Designing a minibinder against dephospho-CoA kinase

The target is a dephospho-CoA kinase from the FCB group of bacteria, the enzyme that catalyses the last reaction in coenzyme A synthesis. The site is a mostly helical surface that mixes hydrophobic and charged side chains.

Target sequence: MGRRGPAGRVASQAQAEGPSRTEIWRIEGRTLTIGVTGSIGSGKSTLCRLFGEWGATVLDADRMAHLALEEPAVQAQIVSRFGQDLVTAGEMDRRELGRLAFGSDENREALTDIVWPAVGRFLKVGVEEANPDRPIVIEAPVLLEWGDPDGLCEVVVVVTAPEAIRVARTVERLGISEEEVRERARHQMPEAEKIEHADHVIANDADLDTLRGRARRLWETLTE

The binder has 64 residues, arranged as an N-terminal loop and two helices.

Starting binder sequence: MIELFNKKLKNPKVQKLIIEFFLEQMAYLLEKYAESESEEERKRIIKLIIMTIEKYGEVFKRML

Here is the predicted structure of the unmutated complex.
């Protein structure tokens, strides 16, 4: 059976209906990597779980941030910035560190700048270890604040919800007052600003079946 | 870190990334040692260096 290519060059092109979006990312030397973020209470973890059920490898940047706090050089940087009272017998006082981070925009930014370089290195390891035939999801509440300096995420998805819904969900999950939830939210990047940086926005303002339908359509757009 | 990757340290690209991170941490600690102005601070940094070597020594063993 002879070739049917045009007269001319042979070496460079797929000739069928064109590659899927996952194949396009792979051809460009990258595994499709989706960053998922959103304000506290938006439900980004639910979206990431759905993508995981459909075959994505999910990398949890918050878990990696907790692991980074166990690195001696990270602890040394935290002590240098915030004082030795935060480390006792080689262990980080995570409650006090959380209190510092929630109490000041300046402290939260400094802590992010210390911890997230290590998180970025852990994410690189995770991306390299993951099955290259599957999309990767990076779940990161501070993705945009961190800035993804190595460009790991090819696509950024922001999960949104109305403030009242985010507050109610956070109160239920954490057992703190609405006033405290709103105060913490004031020190995070506003949701409208997150939306400006998003490639895609998914509203999580209704029930799970609705989110699943929205998530499925986005998944098919990204992977097919 | 060690628990996250303990069963799959045979990929050379993963090994390289882990070794790079170890060396970056050691370089930072060396810089802090050189900047230290007291014997007590230098001893503290040496302890951190030892902790890092011990931690990553166990990680490197899993690359073999």

The structures and the changes in binding described here are predictions, not measurements. Each step mutates the running best, initially the starting binder, and is compared with it.

1. What does K55M do? Binder Lys55, in helix 2, forms a salt bridge with target Glu71. Result: Predicted affinity falls, and the mutation is dropped. The variant cannot be placed reliably on the target. Methionine keeps much of lysine's length but has no charge, so losing the salt bridge is a likely cause.

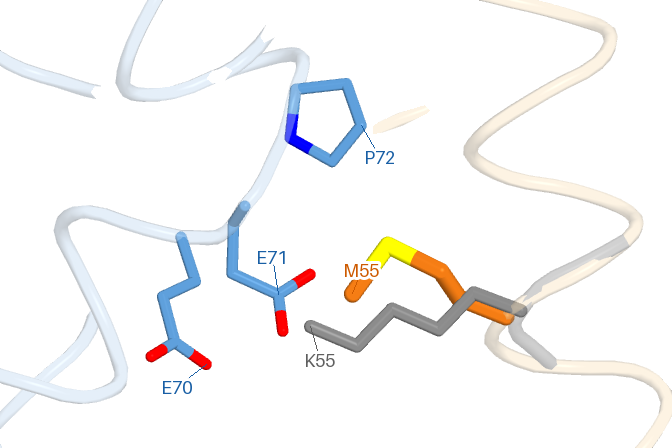
K55M is shown with target Glu70, Glu71 and Pro72, with the old side chain in gray, the new one in orange and the target's residues in blue. The close-ups each come from a single predicted structure, whose polar contacts are dashed; the discussion ignores those that don't recur across predictions.

2. What happens when K55E reverses the charge of the same lysine, the partner of target Glu71? Result: The mutation is predicted to impair binding, so lysine stays. Binder Glu55 only grazes target Pro72, while binder Phe21 and Tyr56 lose their contacts with target Glu71. Repulsion between the two glutamates may disturb the surrounding interface.

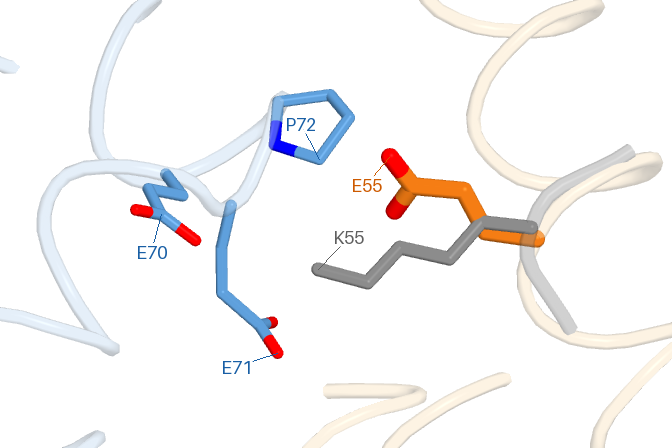
K55E is shown with target Glu70, Glu71 and Pro72.

3. How does V14A affect the design? Binder Val14, in helix 1, rests against target Glu128 and Glu129. Result: Predicted affinity rises sharply, and this variant becomes the running best. Alanine keeps the contact with target Glu129, although neither it nor binder Leu17 now packs against target Glu128. Contacts alone do not explain the gain. Alanine favors helices more than the branched valine does, and its small size may also ease the fit.

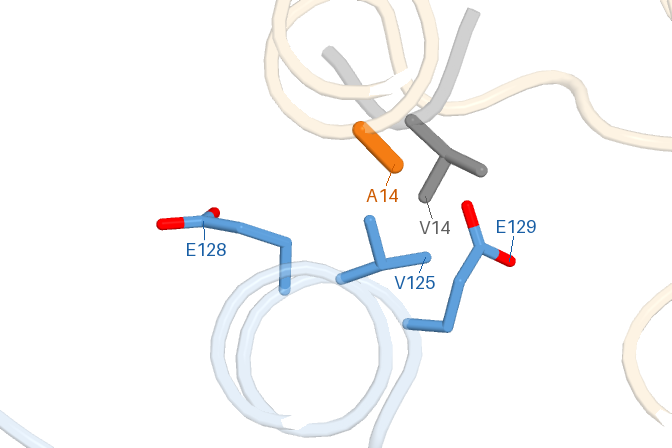
V14A is shown with target Val125, Glu128 and Glu129.

4. What does L9V do in the loop, where binder Leu9 just brushes target Glu129? Result: Predicted affinity is about the same, and leucine stays. Valine packs against target Glu129, to which binder Asn11 gains a backbone hydrogen bond. Binder Phe5 takes over from Met1 against target Phe122. The loop seems to exchange one set of contacts for another of similar value.

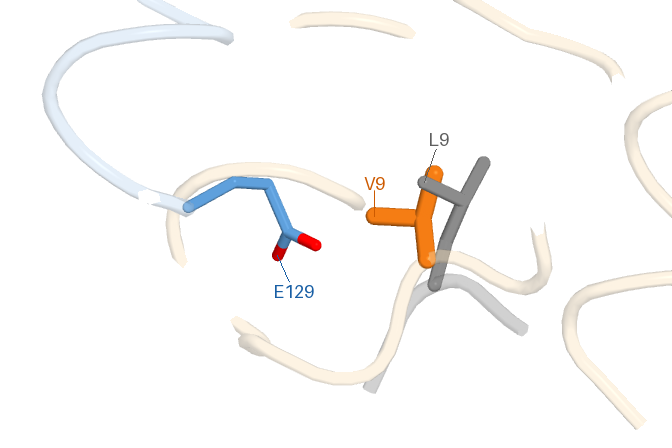
L9V is shown with target Glu129.

5. What follows from I18D and Y56L together? Binder Ile18, in helix 1, lies against target Val125, and binder Tyr56, in helix 2, touches and hydrogen-bonds to target Glu71. Result: The pair is expected to hurt binding greatly and is discarded. No dependable model of the complex emerges. Aspartate puts a charge by a hydrophobic side chain, and leucine cannot supply tyrosine's hydrogen bond, so either could be responsible.

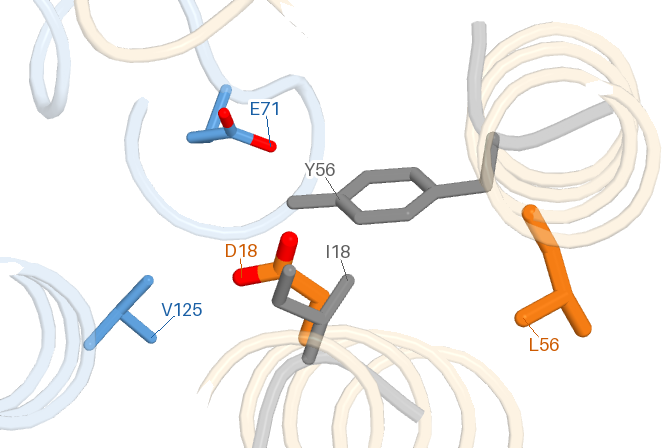
I18D and Y56L are laid onto the earlier design's pose, with target Glu71 and Val125.

6. How do A14V and K47E fare? Binder Ala14 touches target Glu129, while binder Lys47, in helix 2, has no lasting contact with the target. Result: Predicted affinity falls steeply, and neither mutation is kept. Valine again reaches target Glu128, but binder Ile18 loses its packing against target Val125. Binder Glu47 finds no partner. Undoing step 3 is probably enough to explain the loss, leaving the effect of K47E unknown.

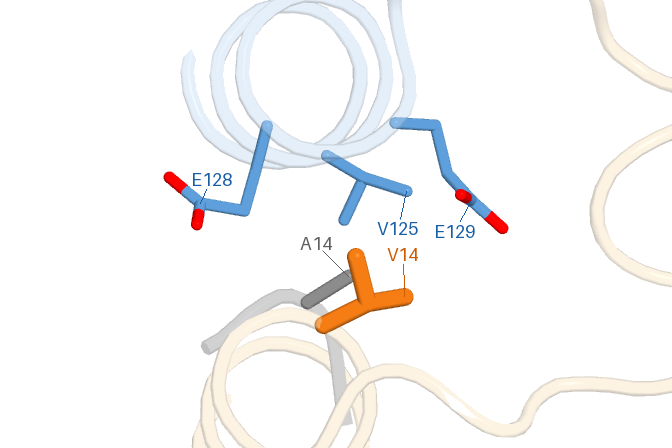
A14V is shown with target Val125, Glu128 and Glu129.

7. What do M1G and R44E do? Binder Met1, at the start of the loop, lies against target Phe122, and binder Arg44, in helix 2, skims target Gln84. Result: Together they are predicted to impair binding, so the running best stands. Neither new residue holds a contact with the target. Binder Phe5 shifts from target Val125 to Phe122, and binder Leu4 picks up that valine. The cost may come from losing methionine's hydrophobic packing, from the charge reversal, or from both.

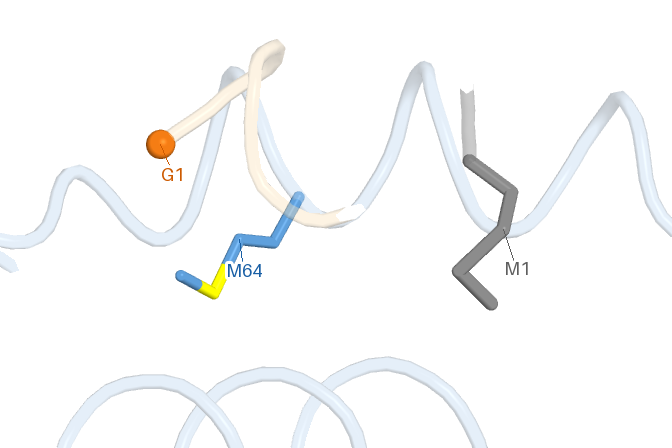
M1G is shown with target Met64, with the old binder laid onto the new pose.

8. What happens with Q25M and K55Q? Binder Gln25, in helix 1, hydrogen-bonds to target Glu71 and touches target Ala73, while binder Lys55 makes its salt bridge to the same glutamate. Result: There is a large fall in predicted affinity, and both mutations are dropped. The variant's position on the target is uncertain. Removing a hydrogen bond and a salt bridge at once plausibly leaves target Glu71 short of polar partners.

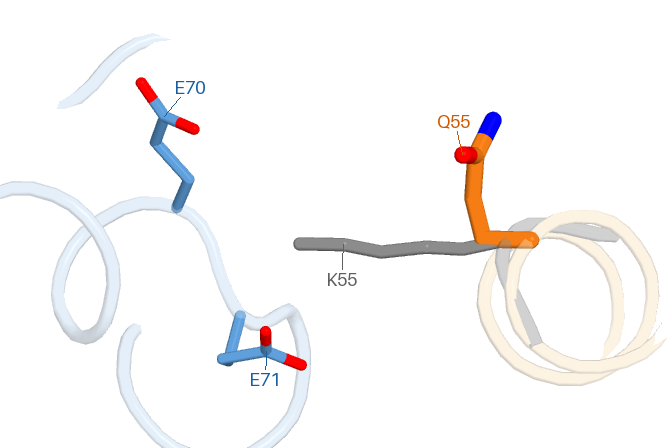
K55Q is laid onto the earlier design's pose, with target Glu70 and Glu71.

9. What is the effect of E3A? Binder Glu3, in the loop, makes only glancing contact with target Arg63 and Leu67. Result: Predicted affinity hardly moves, and glutamate stays. Alanine has no persistent contact, which suggests that this side chain contributes little here.

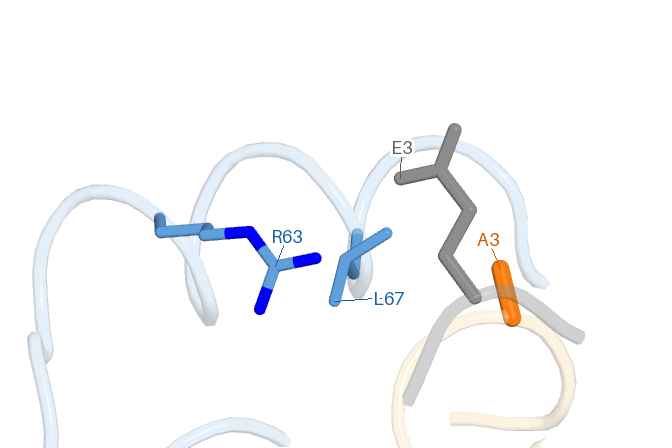
E3A is shown with target Arg63 and Leu67.

10. How do N11W and L17E affect the design? Binder Asn11, in the loop, hydrogen-bonds to the backbone of target Glu128. Binder Leu17, in helix 1, packs against target Arg121, Lys124 and Val125. Result: The combination is expected to hurt binding and is set aside. Tryptophan contacts target Glu129 instead, through packing and a backbone hydrogen bond. Glutamate keeps leucine's neighbors and adds salt bridges to target Arg121 and Lys124. However, binder Met1 leaves target Phe122 for other residues, and binder Phe5 leaves target Val125. The salt bridges may not repay the cost of rearranging the loop and stripping water from a charge.

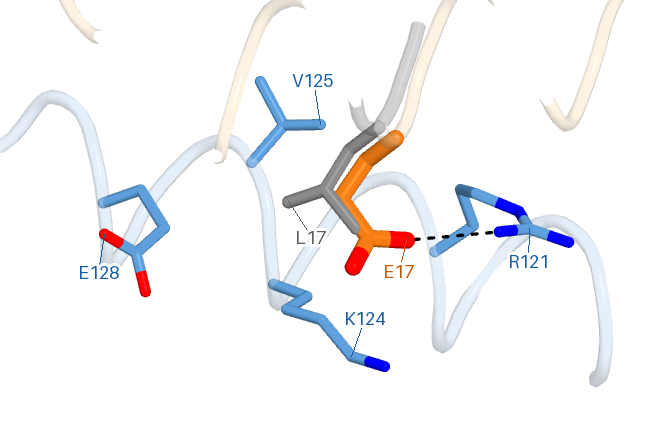
L17E is shown with target Arg121, Lys124, Val125 and Glu128.

11. What comes of pairing A14V with K55Y? Binder Ala14 sits against target Glu129, and binder Lys55 is salt-bridged to target Glu71. Result: The pair is predicted to impair binding severely and is not kept. Tyrosine packs against target Glu71 and Pro72 but offers no positive charge. As in step 6, valine regains target Glu128 while binder Ile18 loses target Val125. The valine probably accounts for much of the loss, and the missing salt bridge may add to it.

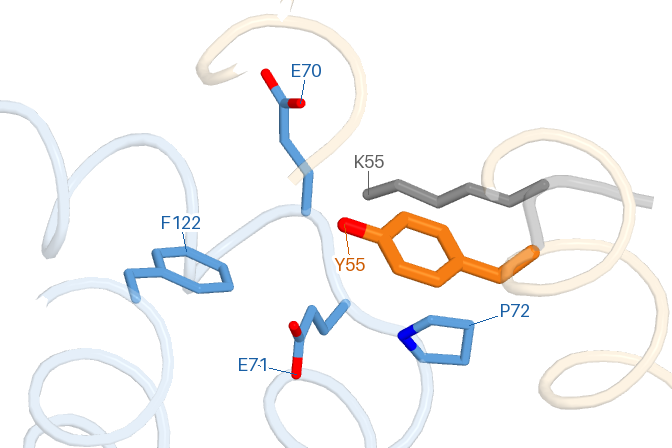
K55Y is shown with target Glu70, Glu71, Pro72 and Phe122.

12. What do M51Q and M63F do in helix 2? Binder Met51 rests on target Pro72, and binder Met63 has no stable contact with the target. Result: Predicted affinity rises, and both mutations join the running best. Binder Gln51 only brushes the proline, and binder Phe63 has no regular partner, but binder Gln25 gains a hydrogen bond to the backbone of target Ala73. The benefit may be indirect, through how the helices sit, and cannot be assigned to either mutation alone.

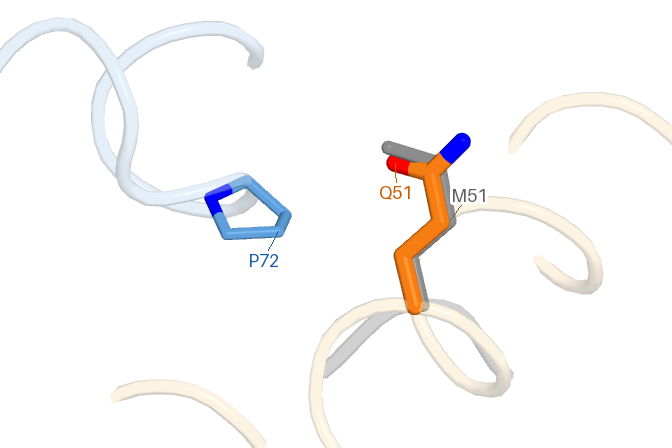
M51Q is shown with target Pro72.

13. How do M1Y and E20K fare? Binder Met1 touches target Phe122, and binder Glu20, in helix 1, forms a salt bridge with target Arg121. Result: Predicted affinity falls, leaving the running best unchanged. Neither replacement keeps a target contact, and the hydrogen bond gained in step 12 disappears. Tyrosine may fit poorly where flexible methionine lay, and lysine cannot pair with arginine, so both are plausible causes.

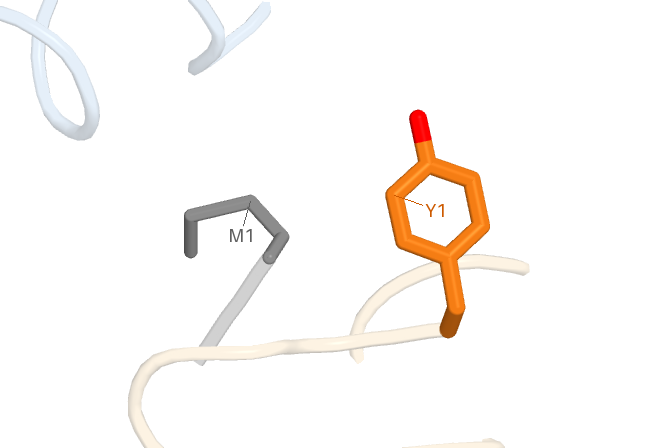
M1Y is shown with the old binder laid onto the new pose and no target residue near enough to draw.

14. What happens with Q25D and L48W? Binder Gln25 hydrogen-bonds to target Glu71 and the backbone of target Ala73, while binder Leu48, in helix 2, touches target Pro72. Result: The pair is predicted to improve binding and is carried forward. Tryptophan spreads across target Pro72, Gln75, Ala76 and Val79, and hydrogen-bonds to that glutamine. Aspartate lies near the like charge of target Glu71 but forms a salt bridge with target Arg121, which binder Glu20 gives up. Binder Met1 also gains a backbone hydrogen bond to target Glu71. The broad tryptophan contact is an appealing explanation, though neither mutation is tested alone.

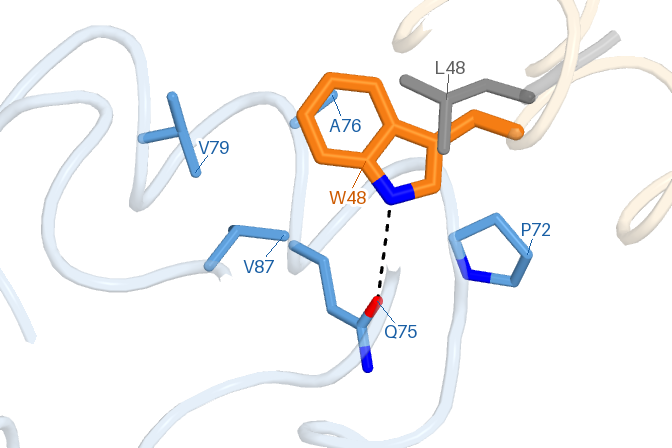
L48W is shown with target Pro72, Gln75, Ala76, Val79 and Val87.

15. What do E3K and Y28F change? Binder Glu3 now lies on target Leu67, near the like charge of target Glu70. Binder Tyr28, in helix 1, covers target Ala76 and Gln77. Result: The pair is expected neither to help nor to hurt binding appreciably, and it is not kept. Lysine forms a salt bridge with target Glu70, while phenylalanine retains only target Gln77. The effects may cancel, or both may be small.

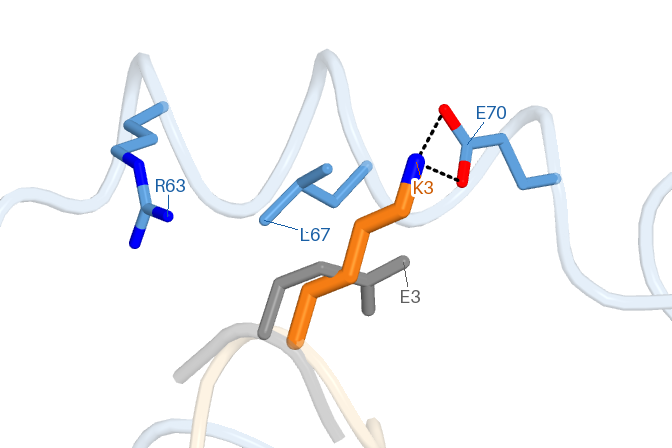
E3K is shown with target Arg63, Leu67 and Glu70.

16. What does K55Q do on its own? In the running best, binder Lys55 rests against target Pro72 and no longer bridges to target Glu71. Result: Predicted affinity holds roughly steady, and lysine stays. Glutamine keeps the proline contact and hydrogen-bonds to the backbone of target Glu70. The charge probably matters less once its salt bridge is gone. Because the surroundings have changed, this does not reveal which mutation caused the loss in step 8.

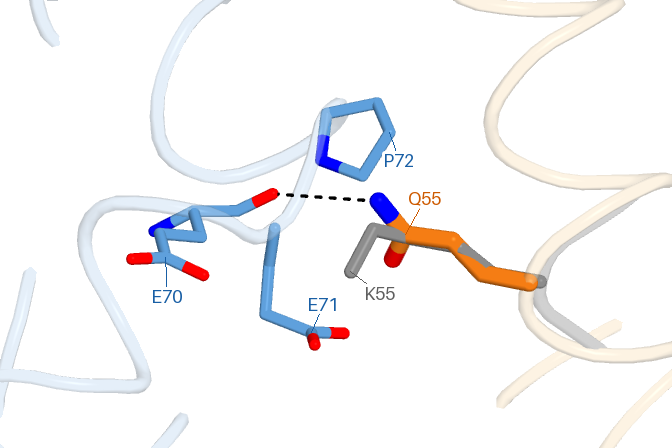
K55Q is shown with target Glu70, Glu71 and Pro72.

17. How do F21E and R44K affect the design? Binder Phe21, in helix 1, lies against target Arg121, and binder Arg44 touches and hydrogen-bonds to target Gln84. Result: Predicted affinity falls sharply, and both are discarded. Lysine preserves the contacts with target Gln84. Glutamate forms a salt bridge with target Arg121, but sits against target Phe122 and close to the negative target Glu71. Binder Glu24 loses its own bridge to that arginine, and binder Met1 loses its backbone hydrogen bond. F21E seems the likelier cause, since it crowds another acid into an acidic region, but it is not tested separately.

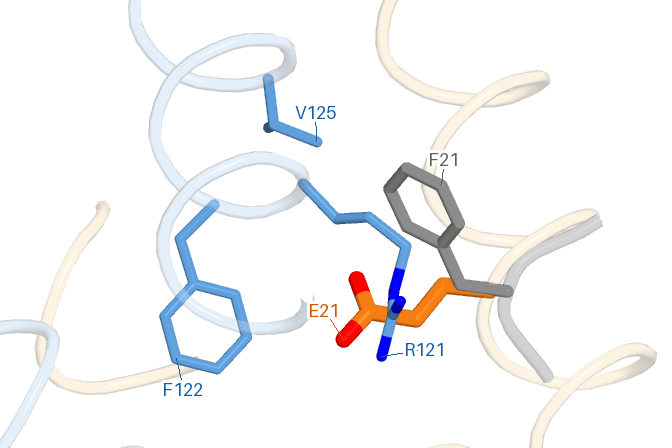
F21E is shown with target Arg121, Phe122 and Val125.

The best design overall comes from step 14 and carries V14A, Q25D, L48W, M51Q and M63F. Its predicted affinity is far above that of the starting binder, and its interface is modelled with confidence.

Final binder sequence: MIELFNKKLKNPKAQKLIIEFFLEDMAYLLEKYAESESEEERKRIIKWIIQTIEKYGEVFKRFL

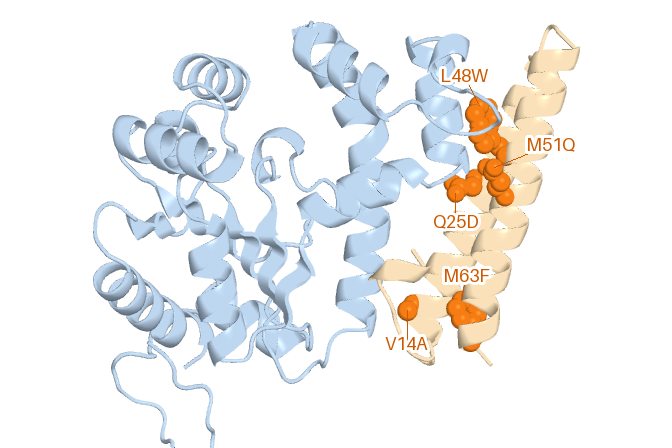
The whole final complex is shown with the target in pale blue, the binder in pale orange and the side chains that differ from the start as orange spheres.

What does this target want from a binder? Along helix 1, the predictions most clearly favor a small alanine over valine at position 14, beside target Glu129. Paired mutations also suggest keeping hydrophobic side chains at binder positions 17, 18 and 21, against target Lys124, Val125 and Arg121 respectively. Binder Glu24 and Asp25 supply the negative charges that pair with that arginine.

In helix 2, the predictions favor a broad aromatic side chain, binder Trp48, over the target patch from Pro72 to Val79, at least in combination with binder Asp25. Binder Gln51 and Phe63 are likewise favored as a pair, and a long basic side chain at binder position 44 can hydrogen-bond to target Gln84. Binder position 55 favors lysine while it bridges to target Glu71, and accepts glutamine once that bridge is absent. In the loop, the favored designs keep binder Met1 against target Phe122, while positions 3 and 9 tolerate the substitutions tried.

The predictions argue against restoring valine at binder position 14, removing the polar partners of target Glu71 without compensation, and putting acids on the hydrophobic face of helix 1, even where they would gain a salt bridge.